Researcher: The target is a MarR family transcriptional regulator from Pseudomonadota.

Target sequence: MPNEKRDLSDETVTAWARLVRISQAVLSKVEADLKAADLPPLSWYDALLELERARPDGLRPYQLQERMLLAQYNMSRLTDRLAKAGYIEREDCSDDGRGQILKIDSAGRGLLQRMWPVYRKAIAAHFAEKLDTDETAALSRMLIKLR

Starting antibody Fv, with H: and L: marking its heavy and light chains, each numbered sequentially: VH: EVQLQQSGPELVKPGASVKMSCKASGYNFTFFRTHWVKQKPGQGLEWIGYIIAFDDGTKYNEKFKGKATLTSDKSSSTAYMELSSLTSEDSAVYYCARGLPFDYWGQGTLVTVSA VL: DIVMTQSPATLSVTPGDRVSLSCRASQSVDDFLHWYRQKSHESPRLLIKYASKLESGIPSRFSGSGSGSDFTLSINSVEPEDVGVYYCQNNLGGRFTFGSGTKLEIK

The predicted pose of the binder on its target:
């Protein structure tokens, strides 16, 4: 007669812990592979890819932050480093004379092409090769439920 | 095995133009910036500009706009620089380099402007 | 344009000495600062990238430090082959500026 229908099962708690720990561990391995190849952090690829997708119009910093795969708590530092490296340009917004539009530079598009082979291999090694086709499809279906 | 092979020395007259080459090998030329750097005899290094063959994007040091023109040929993995309206101030060694950072440099092209 | 100031202009040392070469930027370049050595009649060679990262194939006696606007190249025990001119170089906004150089000589 106990009312335990609201308790979290051991399997639920375990799944939650694995989701958190393993996602962080896999990302860390991907970052290490990029660093070993003398490439910028994944956040640079993430930002540049979203700006590439937004060509030719570009994005404001808040739009870029919303679209990025990786959470960024210091967008101004990220965008400043990208601009200083010459991978993006910042244009003044003419509507109110404040704010900026971020656009990928041709050099930034070149960097995306240099990073992708390493990033693709890292995804394969640390994520894709650990699962078969059915498991990958199942994982994708389960994760979309958590949206 | 990354290499940048530059064209040979040039002796030219004032008012003329010269075009030099920088042939890349051992890497994907299309996706890297190729930079050009000037060094007058006994002096330091001065950045001229770069080209990236991916879309022929260029940037120039303001001092060299109108003096230097950067082009490239993807099929031969070769970058080019043309210097126009030559004067004695243009006599220098000109390097190409892969960036960023400048981890590989060509051997330099000596340009001598002499009447 | 950003100005890169190197000091000293010339440094004469004895083999085995520890030396430090200074580079100051007129404004912050974060860690986008690189060091090169140019031996007589040769092309420059990259030594240190991104302020402190040793380039592959460069001896460990070389090191770099600093960020923002003040940077140092250190050689912990100078060897005769280290003779040459040392340049710092920044990139800000995809534009590139070299320092005036420090000439390293052996006494």
């Amino acid at each position: 007669m106990p009312n335990e229908k609201r308790d979290l099962s051991d399997e639920t708690v375990t799944a939650w812990a694995r989701l958190v720990r393993i996602s962080q561990a896999v990302l860390s391995k991907v970052e290490a592979d990029l660093k070993a190849a003398d490439l910028p952090p994944l956040s640079w690829y993430d930002a540049l890819l979203e700006l590439e997708r937004a060509r030719p119009d570009g994005l404001r910093p808040y739009q870029l932050q919303e679209r990025m795969l990786l959470a960024q708590y210091n967008m101004s530092r990220l965008t400043d480093r990208l601009a200083k490296a010459g991978y993006i340009e910042r244009e003044d917004c003419s509507d109110d004379g404040r704010g900026q539009i971020l656009k990928i530079d041709s050099a930034g598009r070149g960097l995306l092409q240099r990073m992708w082979p390493v990033y693709r291999k890292a995804i394969a090694a640390h994520f894709a090769e650990k699962l078969d086709t059915d498991e990958t499809a199942a994982l994708s279906r389960m994760l979309i439920k958590l949206r | 095995e990354v290499q940048l092979q530059q064209s040979g020395p040039e002796l030219v007259k004032p008012g003329a133009s010269v075009k030099m080459s920088c042939k890349a090998s051992g890497y994907n030329f299309t996706f890297f910036r190729t930079h050009w750097v000037k060094q007058k005899p006994g002096q330091g290094l001065e950045w001229i500009g770069y080209i990236i063959a991916f879309d022929d994007g260029t940037k120039y040091n303001e001092k060299f706009k109108g003096k230097a023109t950067l082009t490239s040929d993807k099929s031969s993995s070769t970058a080019y620089m043309e210097l126009s309206s030559l004067t004695s101030e243009d006599s220098a060694v000109y390097y190409c380099a892969r960036g960023l950072p400048f981890d590989y440099w060509g051997q330099g092209t000596l340009v001598t402007v002499s009447a | 344009d950003i100005v890169m100031t190197q000091s000293p202009a010339t440094l004469s040392v004895t083999p085995g000495d520890r030396v430090s070469l200074s580079c100051r930027a007129s404004q912050s370049v974060d860690d986008f600062l690189h060091w090169y050595r140019q031996k007589s009649h040769e092309s420059p060679r990259l030594l240190i990238k991104y302020a402190s990262k040793l380039e592959s194939g460069i001896p460990s006696r070389f090191s770099g430090s600093g960020s923002g606007s003040d940077f140092t190249l250190s050689i912990n025990s100078v060897e005769p082959e280290d003779v040459g001119v040392y340049y710092c170089q920044n990139n800000l906004g995809g534009r590139f500026t070299f320092g005036s150089g420090t000439k390293l000589e052996i006494k």

Every structure and binding effect discussed here is a computed prediction, not a measurement.

The first candidate carries H:I52V. H:Ile52 sits in the second heavy-chain loop, CDR-H2, and lies against the target's Ser106. What does trimming it to valine do?

Modeller: The candidate is predicted to bind better than the starting design, so H:I52V is carried forward. H:Val52 still covers the target's Ser106 and now reaches Ala107 too, while H:Phe31 loses its packing on the target's Gly110. The likely reason is size: valine is slightly smaller than isoleucine and may settle more closely against these small target residues.

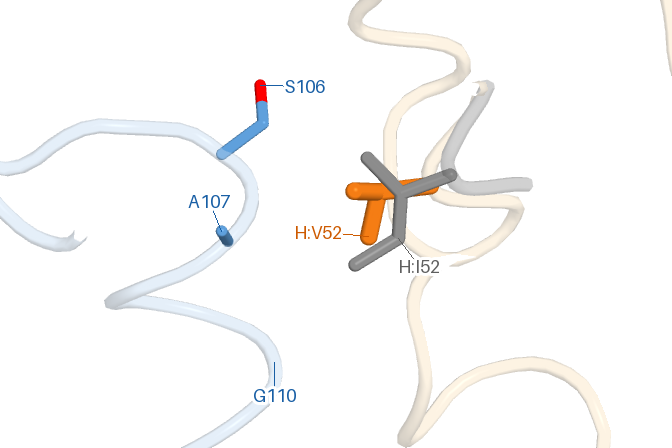
Close-up of H:I52V, with the old side chain in gray, the new one in orange and the target's Ser106, Ala107 and Gly110 in blue. In every panel, a dashed line is a polar contact in that particular model; only those that persist from model to model count as bonds in the text.

Researcher: Next is L:N91S, in the third light-chain loop, CDR-L3. In the running best, L:Asn91 makes only slight contact with the target's Lys84 and Ala85. How does serine compare?

Modeller: Predicted binding is improved, and L:N91S joins the running best. Serine itself touches little, just grazing the target's Lys84. The visible gain is next door in CDR-L1, where L:Asp30 now packs against that same lysine. Perhaps the smaller serine lets the acidic residue sit closer to the basic one, though this is an inference.

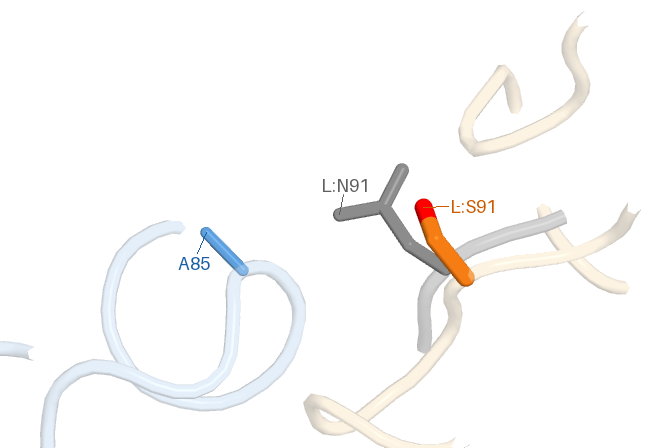
Close-up of L:N91S beside the target's Ala85.

Researcher: This candidate moves to CDR-H3 with H:L100F. H:Leu100 has a faint contact with the target's Ala85. Does a larger aromatic side chain change the picture?

Modeller: Predicted binding is about the same, so leucine stays. H:Phe100 trades the faint contact with Ala85 for an equally faint one with the target's Tyr87. The extra bulk finds no firm partner, which may be why it makes no clear difference.

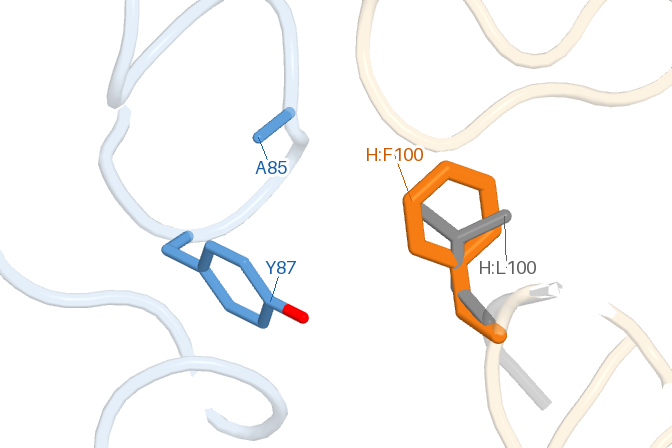
Close-up of H:L100F, with the target's Ala85 and Tyr87.

Researcher: Two CDR-H1 swaps come together here, H:F31M and H:R33Y. H:Phe31 packs on the target's Gln113 and Arg114. The side chain of H:Arg33 hydrogen-bonds to the backbone of the target's Ala85 and Gly86, and also lies against Ala107. What happens when both change?

Modeller: The pair is predicted to bind worse, and neither swap is kept. H:Met31 holds the same two neighbors as phenylalanine did. H:Tyr33 packs on the target's Tyr87 and Ala107 but makes neither backbone hydrogen bond, and H:Val52 loses Ala107. The missing hydrogen bonds may contribute, but the two swaps are not tested apart, so the blame can't be assigned.

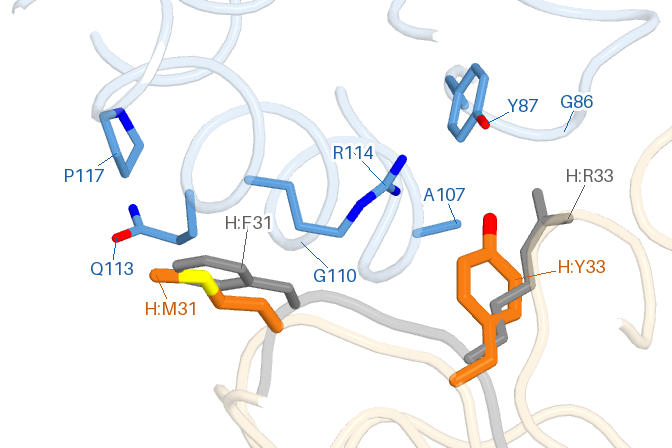
Close-up of H:F31M and H:R33Y near the target's Gly86, Tyr87, Ala107, Gln113 and Arg114.

Researcher: The next pair spans both chains: H:V52L and L:D31S. H:Val52 packs on the target's Ser106 and Ala107. L:Asp31, in CDR-L1, forms a salt bridge with the target's Arg81. How does this candidate fare?

Modeller: Its predicted binding is sharply reduced, and the running best stands. The model can't settle on how the two proteins sit together, so there are no new contacts worth reading. Serine has no charge to offer Arg81, which could account for part of the loss. Leucine's different shape at position 52 could also matter, and this candidate can't separate the two.

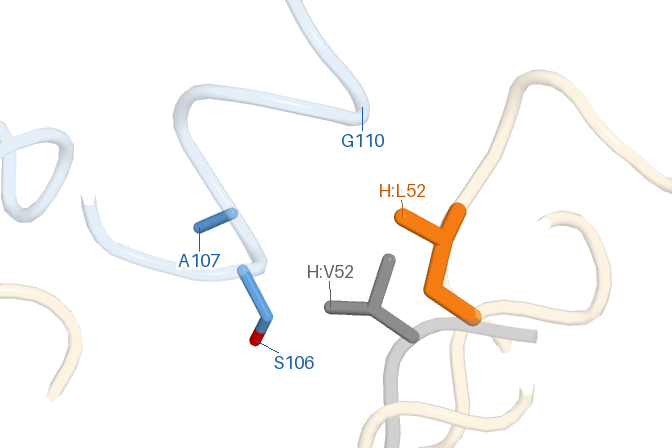
Close-up of H:V52L, with the target's Ser106, Ala107 and Gly110.

Researcher: Now a single swap in CDR-L1, L:F32I. L:Phe32 packs across the target's Arg81, Lys84 and Ala85. Can isoleucine stand in for the ring?

Modeller: This candidate is predicted to bind far more weakly, so phenylalanine remains. Again, the predicted complex is too uncertain for its contacts to be trusted. Isoleucine is greasy but has no aromatic ring, and the likely inference is that it can't replace the broad, flat surface that phenylalanine lays over those three residues.

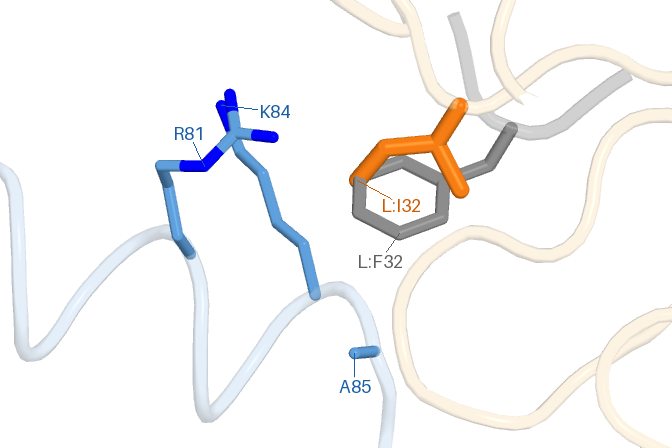
Close-up of L:F32I, with the target's Arg81, Lys84 and Ala85.

Researcher: H:Y50I alters the start of CDR-H2. H:Tyr50 only brushes the target's Gly86, Asp105 and Ala107. Does isoleucine do as well there?

Modeller: Predicted binding is reduced, and tyrosine is retained. H:Ile50 keeps no lasting contact with the target. Nearby, H:Arg33 gains packing on the target's Tyr87 but loses its hydrogen bond to the backbone of Gly86. Isoleucine lacks tyrosine's polar hydroxyl group, which may matter, but such slight contacts don't really explain the result.

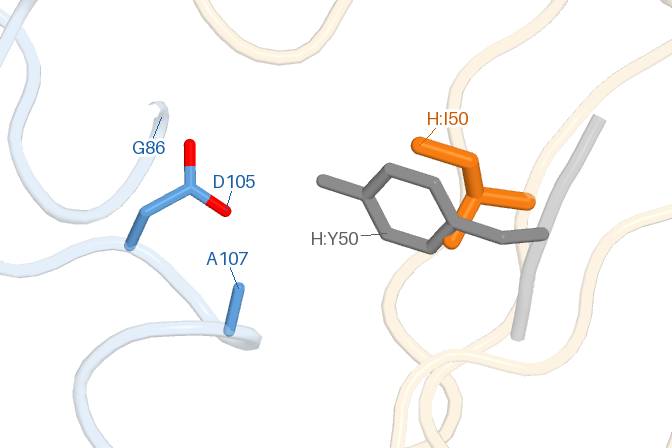
Close-up of H:Y50I, with the target's Gly86, Asp105 and Ala107.

Researcher: L:D31Y returns to the light-chain aspartate that pairs with the target's Arg81, this time with no other change. What does a large, neutral aromatic do there?

Modeller: It is predicted to bind more weakly, so aspartate stays. L:Tyr31 has no stable contact with the target, and the salt bridge to Arg81 is gone. L:Asp30 also loses its packing on the target's Lys84, as well as its unfavorable closeness to the target's Asp80, and H:Val52 lets go of Ala107. The simplest inference is charge: tyrosine can't pair with a positive arginine as aspartate does.

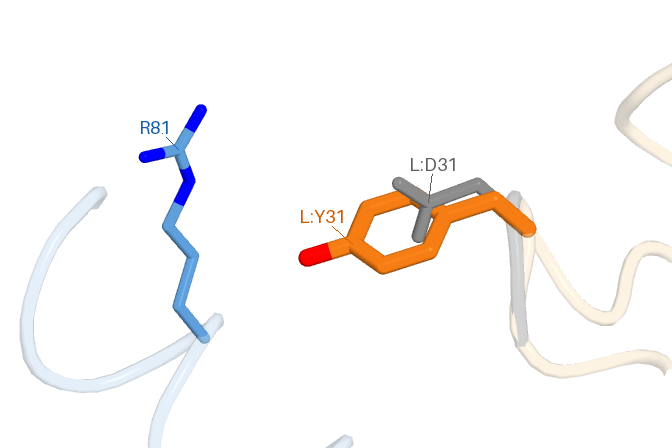
Close-up of L:D31Y, with the target's Arg81.

Researcher: Another heavy-chain pair follows: H:F31Q and H:V52I. H:Phe31 packs on the target's Gln113 and Arg114, and H:Val52 on Ser106 and Ala107. The second swap restores the starting residue. Where does that leave the candidate?

Modeller: Far behind the running best in predicted binding, so both swaps are dropped. H:Gln31 actually adds hydrogen bonds, one from its side chain to the backbone of the target's Gln113 and one from its own backbone to Arg114, while still packing on both. H:Ile52 keeps Ala107 but loses Ser106, and H:Arg33 loses Ala107. The bulkier isoleucine may fit less well, but the contacts don't explain so large a drop, and the swaps remain entangled.

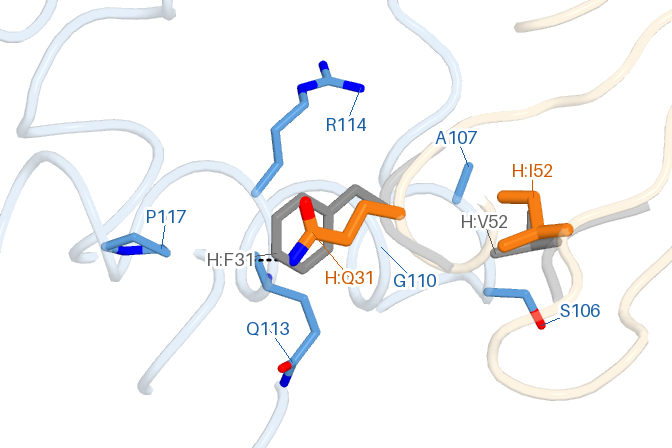
Close-up of H:F31Q and H:V52I, with the target's Ser106, Ala107, Gly110, Gln113 and Arg114.

Researcher: This candidate combines H:V52S with L:F32L. H:Val52 still rests on the target's Ser106 and Ala107, and L:Phe32 on Arg81, Lys84 and Ala85. What comes of a small polar residue in one place and leucine in the other?

Modeller: Predicted binding falls a long way, and neither swap is kept. No reliable arrangement of the complex emerges, so the new contacts can't be described. L:F32I was enough on its own for a large predicted loss, and leucine likewise lacks the aromatic ring, so L:F32L is a plausible contributor. The share due to H:V52S is unknown.

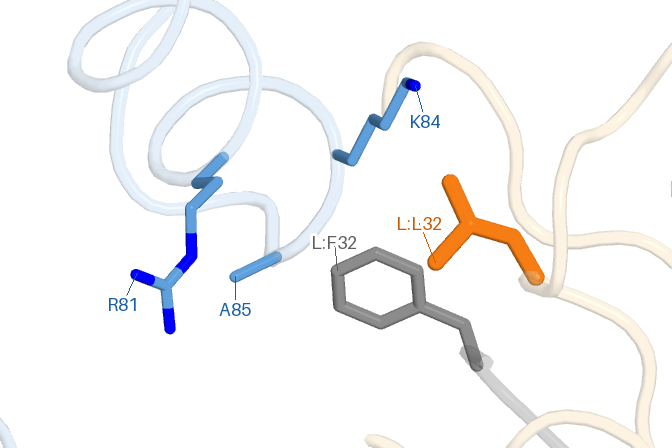
Close-up of L:F32L, with the target's Arg81, Lys84 and Ala85.

Researcher: H:F32L and H:L100V arrive together. H:Phe32, in CDR-H1, packs on the target's Arg114, while H:Leu100 barely meets Ala85. What do two smaller side chains do?

Modeller: The candidate is predicted to bind more tightly, and both swaps enter the running best. H:Leu32 still packs on Arg114, while H:Val100 has no lasting target contact. H:Phe31 regains the target's Gly110 and adds a hydrogen bond from its backbone to Arg114. Against that, H:Arg33 loses its bond to the backbone of Gly86, and H:Val52 loses Ala107. Less bulk may let the loop settle better, but the credit belongs to the pair.

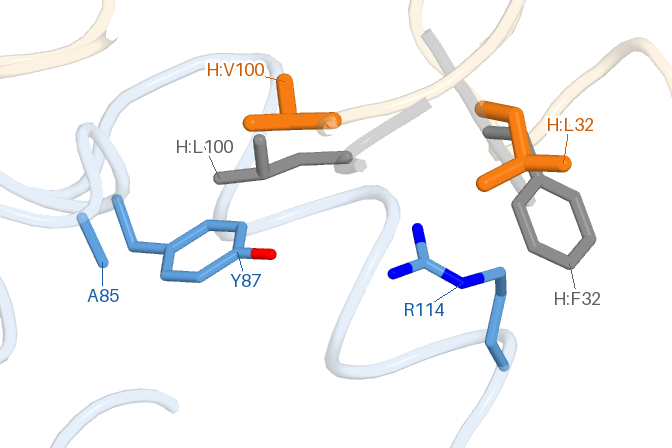
Close-up of H:F32L and H:L100V, with the target's Ala85, Tyr87 and Arg114.

Researcher: H:F31S tests position 31 alone. H:Phe31 now packs on the target's Gly110, Gln113 and Arg114, and its backbone hydrogen-bonds to Arg114. How much depends on the ring?

Modeller: Little, it seems: predicted binding is about level with the running best, which keeps phenylalanine. H:Ser31 loses Gln113 but still packs on Gly110 and Arg114. It also keeps the backbone hydrogen bond, which doesn't rely on the side chain and may help explain the tolerance. Elsewhere, H:Asp55 gains packing on the target's Arg109, and L:Phe32 loses Arg81.

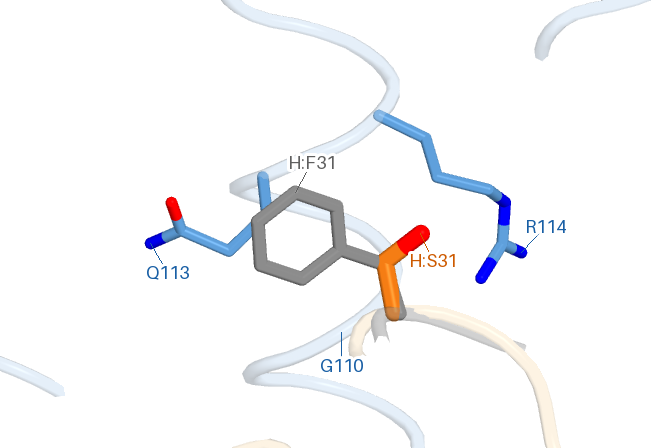
Close-up of H:F31S, with the target's Gly110, Gln113 and Arg114.

Researcher: The next pair is H:R33L and L:L92I. H:Arg33 hydrogen-bonds to the target's Tyr87 and packs on Ala107. L:Leu92, in CDR-L3, packs on Lys84. Does either position need its present residue?

Modeller: Predicted binding is essentially unchanged, and the running best keeps both original residues. H:Leu33 gives up the hydrogen bond to Tyr87 but stays on Ala107, and L:Ile92 still covers Lys84. Both replacements keep greasy packing, which may be sufficient, though opposite effects from the two swaps could also cancel.

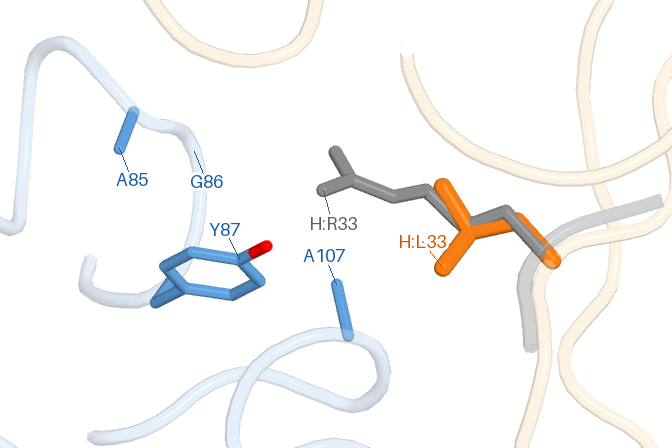
Close-up of H:R33L, with the target's Ala85, Gly86, Tyr87 and Ala107.

Researcher: H:Y50T is paired with L:G93Y. H:Tyr50 just grazes the target's Asp105 and Ala107. L:Gly93, in CDR-L3, has no side chain, but its backbone hydrogen-bonds to the backbone of Lys84. What do these two do together?

Modeller: They are predicted to bind better, and both are carried forward. L:Tyr93 keeps the backbone hydrogen bond and adds packing on the target's Ala83 and Lys84. H:Thr50 makes no lasting contact, while H:Val52 recovers Ala107. The new aromatic surface is the likeliest source of the gain, but no candidate isolates it from H:Y50T.

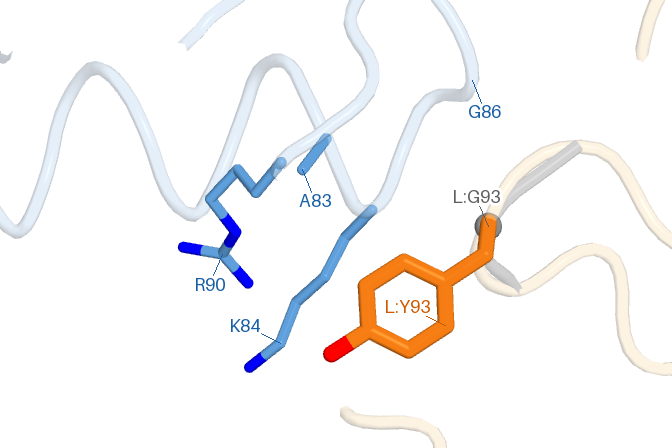
Close-up of L:G93Y, with the target's Ala83, Lys84, Gly86 and Arg90.

Researcher: L:Y93W then exchanges one aromatic for a larger one. L:Tyr93 packs on the target's Ala83 and Lys84, with its backbone bonded to that of Lys84. Is there more to gain from tryptophan?

Modeller: Not by this prediction. The two are about equal, and tyrosine stays. L:Trp93 reproduces the same packing and the same backbone hydrogen bond, so either aromatic seems to serve here.

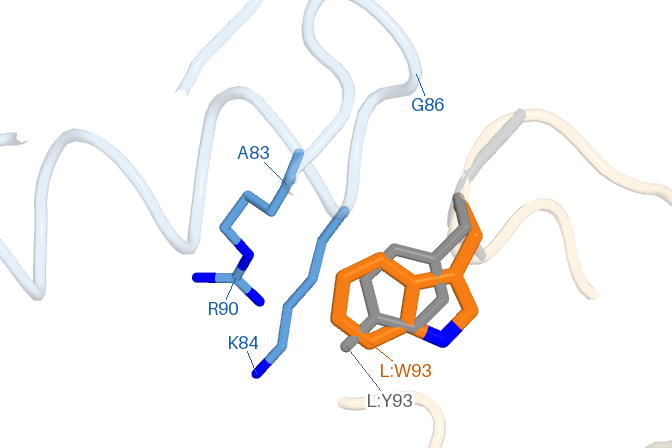
Close-up of L:Y93W, with the target's Ala83, Lys84, Gly86 and Arg90.

Researcher: H:R33Q goes back to CDR-H1. In the running best, H:Arg33 hydrogen-bonds to the backbone of the target's Ala85 and to Tyr87, and packs on Tyr87 and Ala107. Can neutral glutamine replace it?

Modeller: Predicted binding stays about the same, so arginine is kept. H:Gln33 holds on to Ala107 but loses both hydrogen bonds and the packing on Tyr87. Meanwhile, L:Lys49 gains a salt bridge with the target's Asp38, which may offset some of that loss.

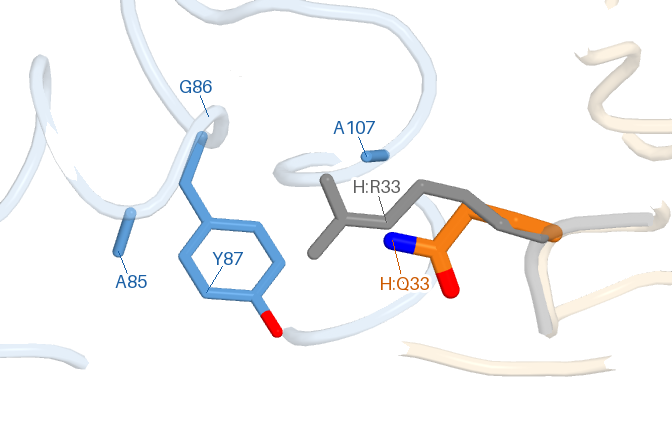
Close-up of H:R33Q, with the target's Ala85, Gly86, Tyr87 and Ala107.

Researcher: Which design finishes ahead, and what does it contain?

Modeller: The overall best is the candidate that brought in H:Y50T and L:G93Y. It also carries H:I52V, L:N91S, H:F32L and H:L100V, and it is predicted to bind far better than the starting design.

Final design: VH: EVQLQQSGPELVKPGASVKMSCKASGYNFTFLRTHWVKQKPGQGLEWIGTIVAFDDGTKYNEKFKGKATLTSDKSSSTAYMELSSLTSEDSAVYYCARGVPFDYWGQGTLVTVSA VL: DIVMTQSPATLSVTPGDRVSLSCRASQSVDDFLHWYRQKSHESPRLLIKYASKLESGIPSRFSGSGSGSDFTLSINSVEPEDVGVYYCQNSLYGRFTFGSGTKLEIK

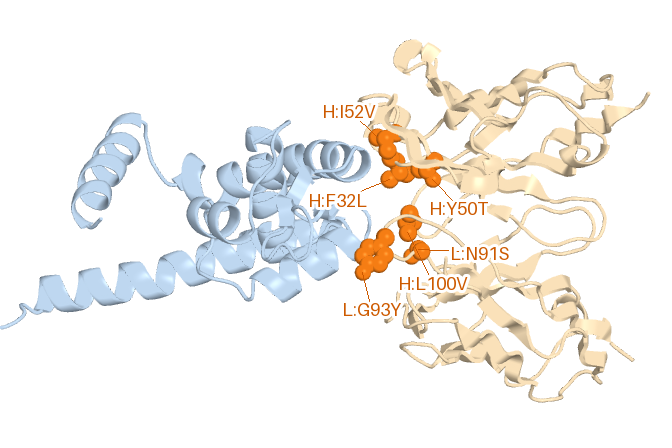
The whole final complex, with the target in pale blue, the binder in pale orange and the side chains that differ from the start as orange spheres.

Researcher: What does this target want from a binder?

Modeller: The predictions favor a light chain built around the target's Arg81, Lys84 and Ala85. Position L:32 calls for phenylalanine: isoleucine alone brings a large predicted loss, and leucine does no better in a pair. L:31 favors aspartate, whose negative charge suits Arg81. At L:93 an aromatic looks useful, with tyrosine and tryptophan about equal, although the gain over glycine came alongside H:Y50T. Serine is preferred to asparagine at L:91.

On the heavy chain, H:52 favors compact, greasy valine against the target's Ser106 and Ala107. Isoleucine is worse in the direct comparison, while leucine and serine appear only in poor pairs. Leucine at H:32 with valine at H:100 is favored as a pair. H:50 is less clear: isoleucine is unfavorable, while threonine is known only from an improved pair.

Some positions are forgiving. H:31 accepts serine, and H:33 accepts glutamine and, in a pair, leucine, so losing a modelled hydrogen bond need not cost predicted binding.

Acids also suit this largely basic surface. In the final model, H:Asp55 pairs with the target's Arg109 and L:Asp30 with Lys84, though neither was varied, and L:Asp30 also sits near the target's like-charged Asp80. H:Lys59 answers the acidic Glu89 and Asp105, again untested.

What to avoid, on these predictions, is removing the ring at L:32, giving up the negative charge at L:31, or adding bulk at H:52.